An antibody against an Achromobacter SPOR domain-containing protein

An arginine on a helix, with alanines and a leucine around it, was the landmark of this site: a long, charged side chain amid nonpolar surface. It belonged to our target, a SPOR domain-containing protein from Achromobacter.

The target sequence was: ALALLEGRNAPASAPKPDTPKPAASKGNFVLQIAAYTTSEDAQSRRGKLHQAGVTNAFVEQATINGKQQYRLRVGPFPSREAAQAAQARLRTLGYDNGFIAVQ

The starting antibody Fv was: VH: EVQLQESGPGLAKPSQTLSLTCSVTGSSITSDFWNWIRKFPGNKLEYMGYISFSGSTYYNPSLKSQISITRDTSKNHYYLQLNSVTTEDTATYYCARPVPFLGPFGVWGTGTTVTVSS VL: DIVLTQSPASLPVSLGQRATISCRASKSVKLEKVNFLHWYQQKPGQPPKPLIYLASVADSGVPARFSGSGSGTDFTLNIHPVEEEDAATYYCQHSLSRPYTFGGGTKLEIK

The predicted pose of the binder on its target:
Amino acid sequence: ALALLEGRNAPASAPKPDTPKPAASKGNFVLQIAAYTTSEDAQSRRGKLHQAGVTNAFVEQATINGKQQYRLRVGPFPSREAAQAAQARLRTLGYDNGFIAVQ
Amino acid sequence: EVQLQESGPGLAKPSQTLSLTCSVTGSSITSDFWNWIRKFPGNKLEYMGYISFSGSTYYNPSLKSQISITRDTSKNHYYLQLNSVTTEDTATYYCARPVPFLGPFGVWGTGTTVTVSS
Amino acid sequence: DIVLTQSPASLPVSLGQRATISCRASKSVKLEKVNFLHWYQQKPGQPPKPLIYLASVADSGVPARFSGSGSGTDFTLNIHPVEEEDAATYYCQHSLSRPYTFGGGTKLEIK
């Protein structure tokens, strides 16, 4: 199947953690595709996503159950439908474990 | 805010090479995919191709022997070149950036019209 | 290539009435439950403007009188009620796979 990543899709530029993008696709839906215990691991995976054409991937720091985690997310998307479309394309690249969140 | 602006010669003669420039502001062309689309006098739209954030290209197979897309990252410009044009290449040429991940073209330039005639 | 066939090519409509524009794809543009089919509005002297994406989602700022529906190969853009400012050419476009293609356009005219 053909995807729009890295010659298939056209993702947006990478945002800062917890900062929504000021672009035309501004919104409050994101995909969370992974979480890591270190910033270095999250940023490394973000870099690989960027190279694959997912340029709106970003890392967001959070504390869950008293533990610090670094969430790898893609977005923001202007609607749940847009996030679902991105999720469908990410599955063609092997990113099967994500979920849609609202920021 | 991302803005795109096309520029070109306005007029070309058959068999010449047509060269167009897209000037991009508000975003680096080393992010996203940067596209060319044209509209013919009969209002038909044709997707032509793109240059990616890494410099790789995709060309519509209908144009493959004719088209070249390049860029100058220091100027934040990307370019369209069409070889051996004919009157059938008369069109309004647009540069465009897609909506991230989804594929529709969310930001367009204002367009530049090129007439190919003797 | 996925061919998008729009009908009608020209659509005269009275103010306040409903305009219905059809787009048929030669192959499905659906991946999983998502339709990668989009609609644009283009007025003279302007570039195309996104209107509806993913078959049914209105772009930001698009009036509620515009709606999209359909799935797989058959899609519809509805405008109700038609207003003076809606006089334009409308295009469908798919982004499922390369090359991306556009429908032939539908010119909406106020009679």

Every structure and outcome here was computed, with no assay behind it. Numbering runs sequentially along each chain. I'll call binder residues heavy or light, and residues with neither label are the target's. Each variant was built on and compared with the reference, the best design up to that point.

At the start, heavy F101 in CDR-H3 lay among V54, A86, L90 and their neighbours. Its backbone hydrogen-bonded to our arginine, R89, as did that of light S95. CDR-L1 covered the same helix, with light E32 forming a salt bridge to R91.

With light L31P and F36Y installed, the first variant was predicted to be a far inferior binder. In CDR-L1, the leucine had rested on A88 and the phenylalanine on A85 and R89. Afterwards, no reliable complex emerged. Proline may have distorted the loop, or the added hydroxyl may have fitted poorly against the helix.

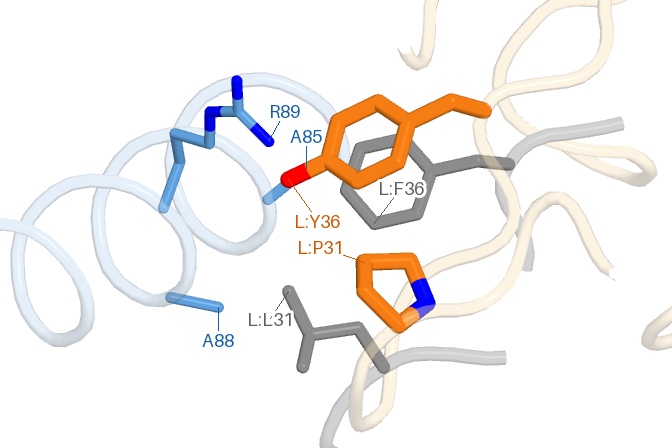
Light F36Y and L31P are shown with A85, A88 and R89, with old side chains gray, new ones orange and target residues blue. Here and below, any dashes link polar atoms that lie close in one sampled model; the discussion ignores those that don't recur across predictions.

When heavy S54N, R97M and F101L were introduced, the modelled complex was tighter, and this became the reference. Heavy L101 kept V54, A86, R89, L90 and the backbone hydrogen bond, but gave up L5, V74 and F77. The binder shifted, and light L54 left E81. Heavy position 54 went from grazing E6 to grazing Q51, while heavy position 97 had no lasting contact either way. Leucine may have suited the nonpolar patch better, although the swaps were not separated.

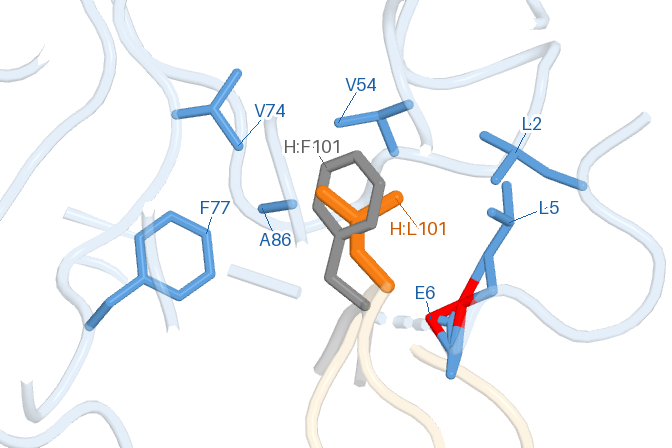
Heavy F101L is shown with L5, V54, V74, F77 and A86.

Predicted affinity with heavy F33Y and F53L was essentially unaltered, so the reference stayed. In CDR-H1, tyrosine lay against G53 and T55 just as phenylalanine had. In CDR-H2, leucine kept H50 but lost Q51 and T55, suggesting that a ring was dispensable there.

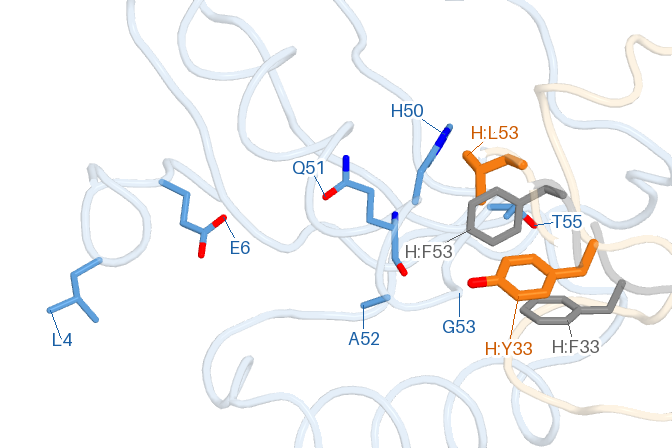
Heavy F33Y and F53L appear with H50, Q51, G53 and T55.

Following light K30S, E32G and Y100R, the target was expected to be bound far worse than by the reference. Of the three, only light E32 had steady contacts, with A88 and R91, and the variant could not be placed with confidence. Glycine would remove the salt bridge and might loosen the loop.

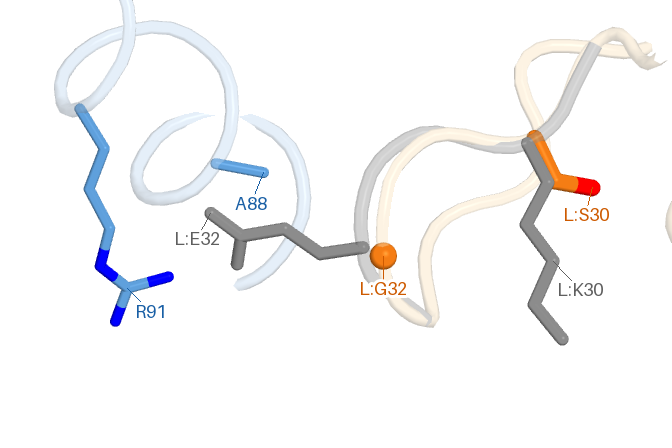
Light E32G and K30S are overlaid on the earlier pose beside A88 and R91.

Heavy F33N, F53Y and L101F made for a far inferior binder in the prediction. As the pose shifted, asparagine lost G53 and only brushed T55, and tyrosine lost Q51. Phenylalanine kept the leucine's contacts and added L93, so losing the ring at heavy position 33 was one plausible cause.

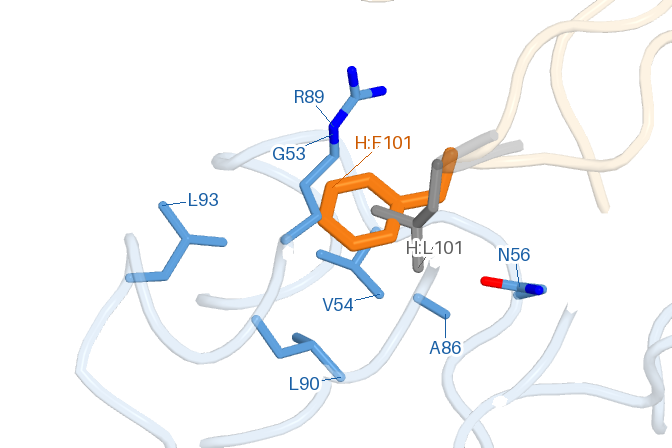
Heavy L101F is drawn with V54, A86, R89, L90 and L93.

When heavy L102E and light E32S came in, the computed complex was far weaker, with no dependable geometry. Heavy L102 in CDR-H3 had covered A82, A85 and A86, which offer nothing to balance a carboxylate. Serine, meanwhile, could not replace the salt bridge to R91. Either swap could have been costly.

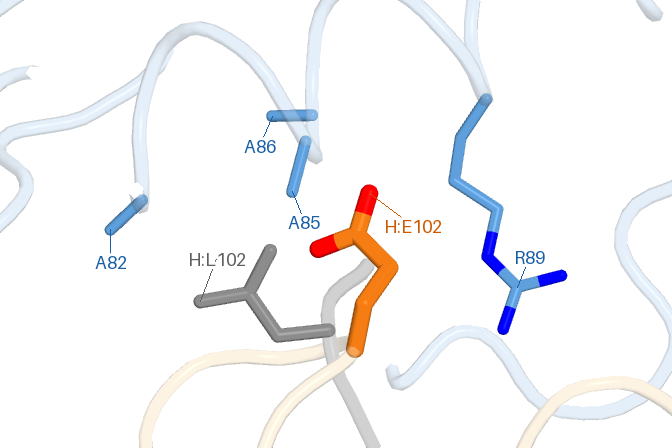
Heavy L102E is overlaid on the earlier pose with A82, A85, A86 and R89.

For heavy F33L and F105T with light L96Y, predicted affinity was severely compromised. Heavy F33 had leaned on G53 and T55, the light L96 backbone had hydrogen-bonded to R89, and heavy F105 had no steady target partner. The new arrangement was uncertain, leaving both lost packing and altered loop shape as possibilities.

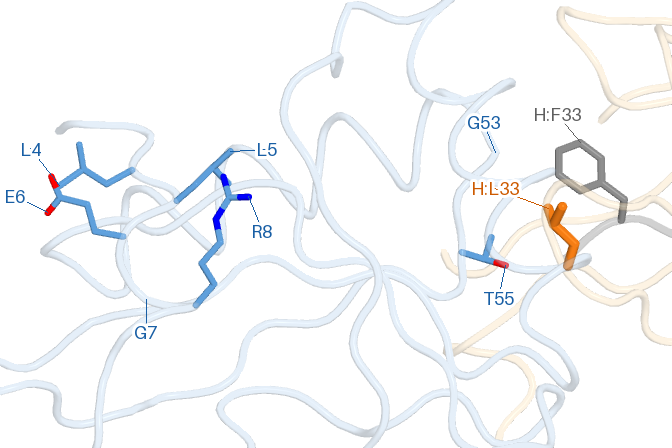
Heavy F33L appears with L4, E6, G53 and T55.

After heavy F53Y and L101F with light K30L, modelled binding fell far below the reference, and no clear pose remained. Heavy F53 had touched H50, Q51 and T55, while light K30 had no regular contact. A ring replacing heavy L101 may have crowded the patch beside R89, though the starting design had accommodated one.

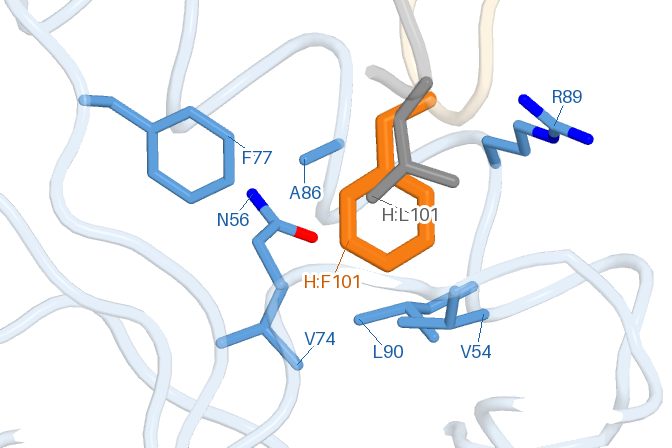
Heavy L101F is shown with V54, V74, F77, R89 and L90.

With heavy L101F and light Y100R installed, the binder was predicted to be far inferior, and its placement was unreliable. Heavy L101 had sat against R89 and its neighbours, whereas light Y100 had no steady hold on the target. Extra bulk, or new positive charge near an arginine-bearing site, might have been responsible.

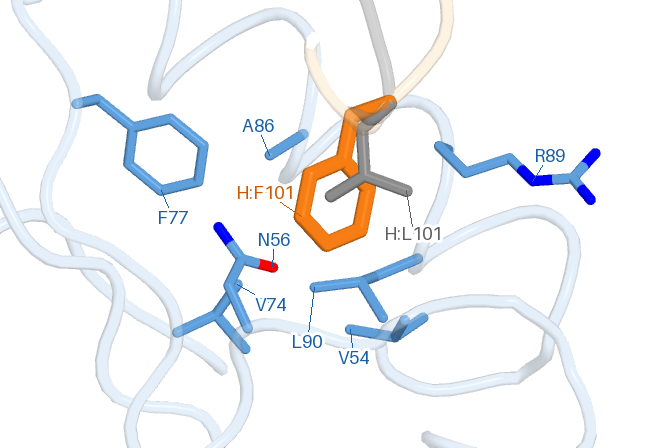
Heavy L101F appears with V54, N56, A86 and R89.

Introducing heavy D32N, Y50A and L101F gave a far weaker predicted complex with no trustworthy pose. Heavy D32 in CDR-H1 had hydrogen-bonded to T55, and asparagine may have done that less well. Heavy Y50 had no persistent target contact in the reference, but might have supported the loops. The phenylalanine's share again could not be separated.

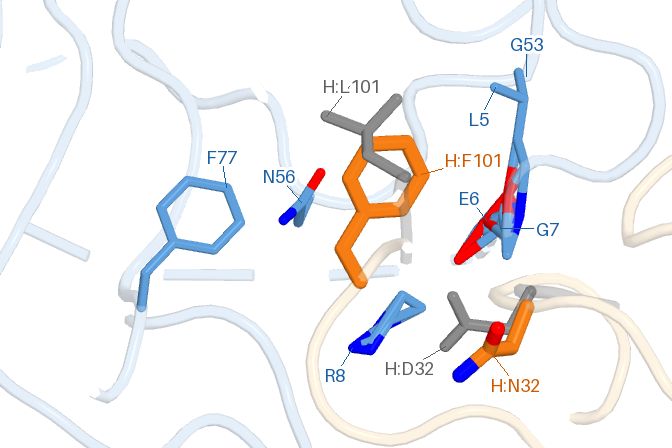
Heavy L101F and D32N are overlaid on the earlier pose with G53, N56 and F77.

Computed affinity for heavy Y50I with light Y100F was badly compromised, and the binder found no convincing position. Neither tyrosine, in CDR-H2 or CDR-L3, had consistently touched the target in the reference, so the contacts did not explain this result.

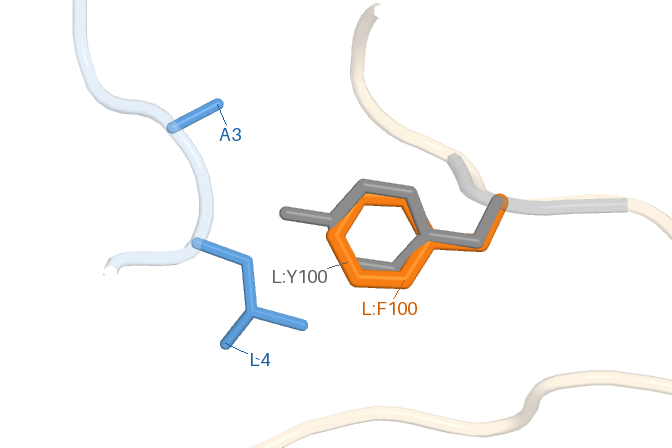
Light Y100F is overlaid on the earlier pose beside A3 and L4.

Following heavy L101P with light S95D and Y100W, the target was predicted to be bound far worse. The aspartate added a salt bridge to R89, the tryptophan reached A3 and L4, and light L54 regained E81. But in the shifted pose, proline met P22 and N56, abandoning the nonpolar patch and the backbone bond to R89, while heavy L102 lost A82 and A85. The gains apparently could not offset a displaced CDR-H3.

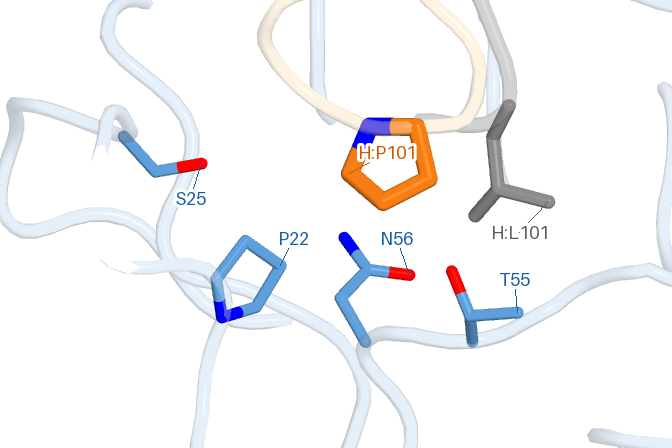
Heavy L101P is drawn with P22 and N56, with the old binder overlaid on the new pose.

With heavy D32L and L101V and light R98E in place, the modelled binder was far inferior. The pose moved, heavy L32 touched T55 without the hydrogen bond, and the shorter valine no longer reached L90. Either loss could have mattered. Light position 98 had no stable contact before or after.

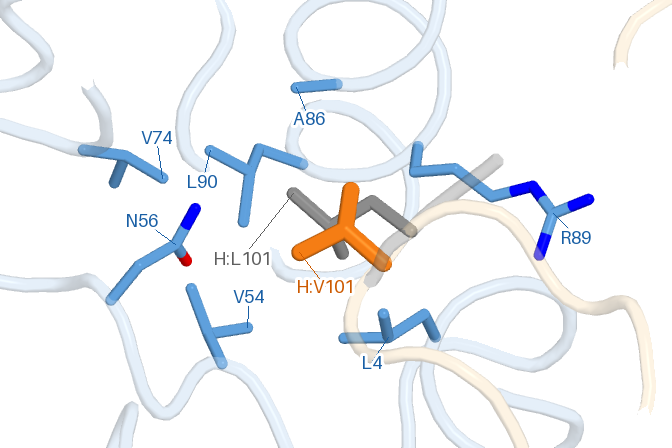
Heavy L101V is shown with V54, A86, R89 and L90.

When heavy F53L and G106D and light S97N were introduced, the predicted complex was tighter, and it became the reference. Leucine held H50 and Q51 but released T55 as the binder shifted. The other two positions made no steady target contact, old or new, so the contacts left the gain unexplained. An effect on CDR3 loop shape was possible.

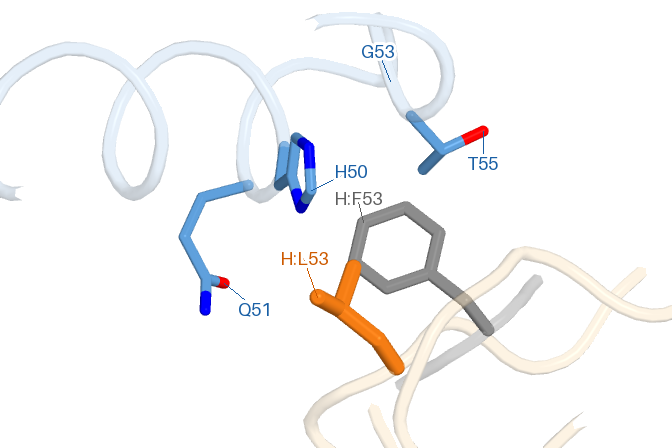
Heavy F53L appears with H50, Q51, G53 and T55.

Predicted affinity with heavy F33Y and P104D was improved, and both swaps were carried forward. Tyrosine kept G53 and T55 and added a hydrogen bond to the Q51 backbone, a bond absent from the earlier, neutral variant containing it. The shifted pose may have brought its hydroxyl within reach. Heavy position 104 lacked lasting target contact throughout, but could have helped indirectly.

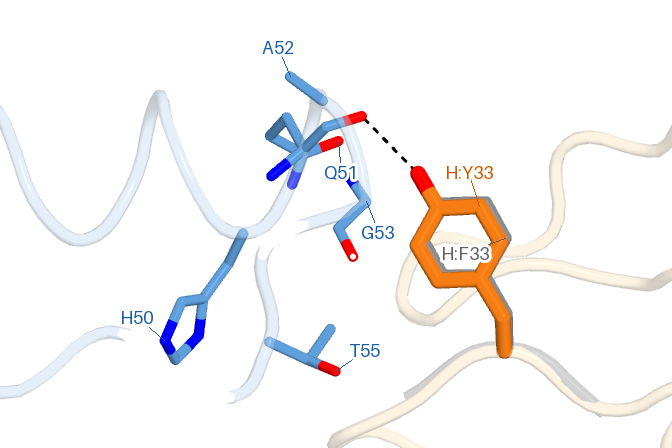
Heavy F33Y is drawn with Q51, G53 and T55.

Following light E32L, F36Y and Y53R, binding was expected to be far worse than with the reference. The binder adopted a different pose: leucine traded A88 and the R91 salt bridge for L4, and tyrosine left A85 and R89 for L93. Light Y53, a framework residue, had hydrogen-bonded to S79 and touched A82. Its replacement lay against K48, where like charges probably repelled.

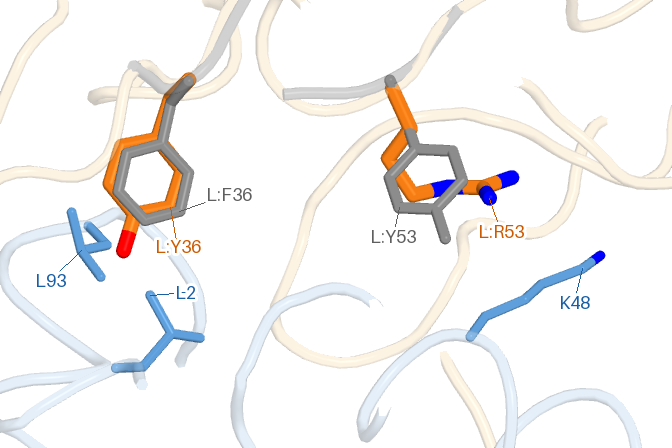
Light F36Y and Y53R appear with K48 and L93, with the old binder overlaid on the new pose.

The best design overall therefore carried heavy F33Y, F53L, S54N, R97M, F101L, P104D and G106D, plus light S97N. It was predicted to bind far better than the start, with a confidently modelled interface.

Its sequence was: VH: EVQLQESGPGLAKPSQTLSLTCSVTGSSITSDYWNWIRKFPGNKLEYMGYISLNGSTYYNPSLKSQISITRDTSKNHYYLQLNSVTTEDTATYYCAMPVPLLGDFDVWGTGTTVTVSS VL: DIVLTQSPASLPVSLGQRATISCRASKSVKLEKVNFLHWYQQKPGQPPKPLIYLASVADSGVPARFSGSGSGTDFTLNIHPVEEEDAATYYCQHSLNRPYTFGGGTKLEIK

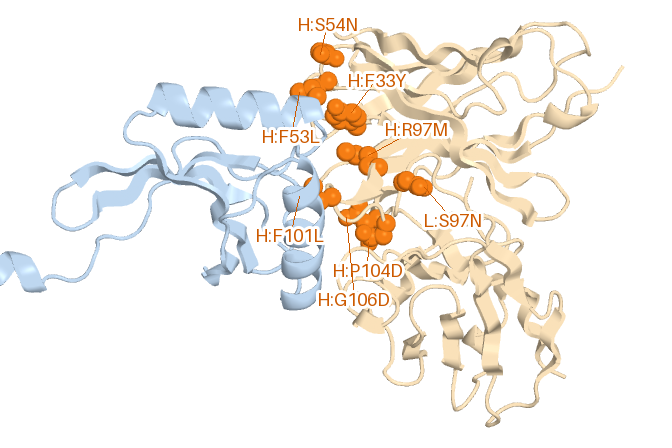
The whole final complex is shown with the target pale blue, the binder pale orange and side chains changed from the start as orange spheres.

So what did this target want? The predictions favored leucines at heavy positions 101 and 102, covering V54, L90 and the helix alanines, with R89 held by the backbones of heavy L101, light S95 and light L96. Along the helix, they favored keeping acidic light E32 opposite R91 and aromatic light F36 and Y53. Around Q51 and T55, they favored a ring at heavy position 33, ultimately tyrosine, and hydrogen-bonding side chains at heavy positions 32 and 54, while leucine sufficed at heavy position 53.

Because swaps always came in groups, the warnings are inferences. The predictions disfavored variants that replaced heavy L101 with phenylalanine, valine or proline, put charge on the alanine patch, or removed the R91 salt bridge. They also disfavored those that altered heavy Y50 or light Y100, even when neither steadily touched the target.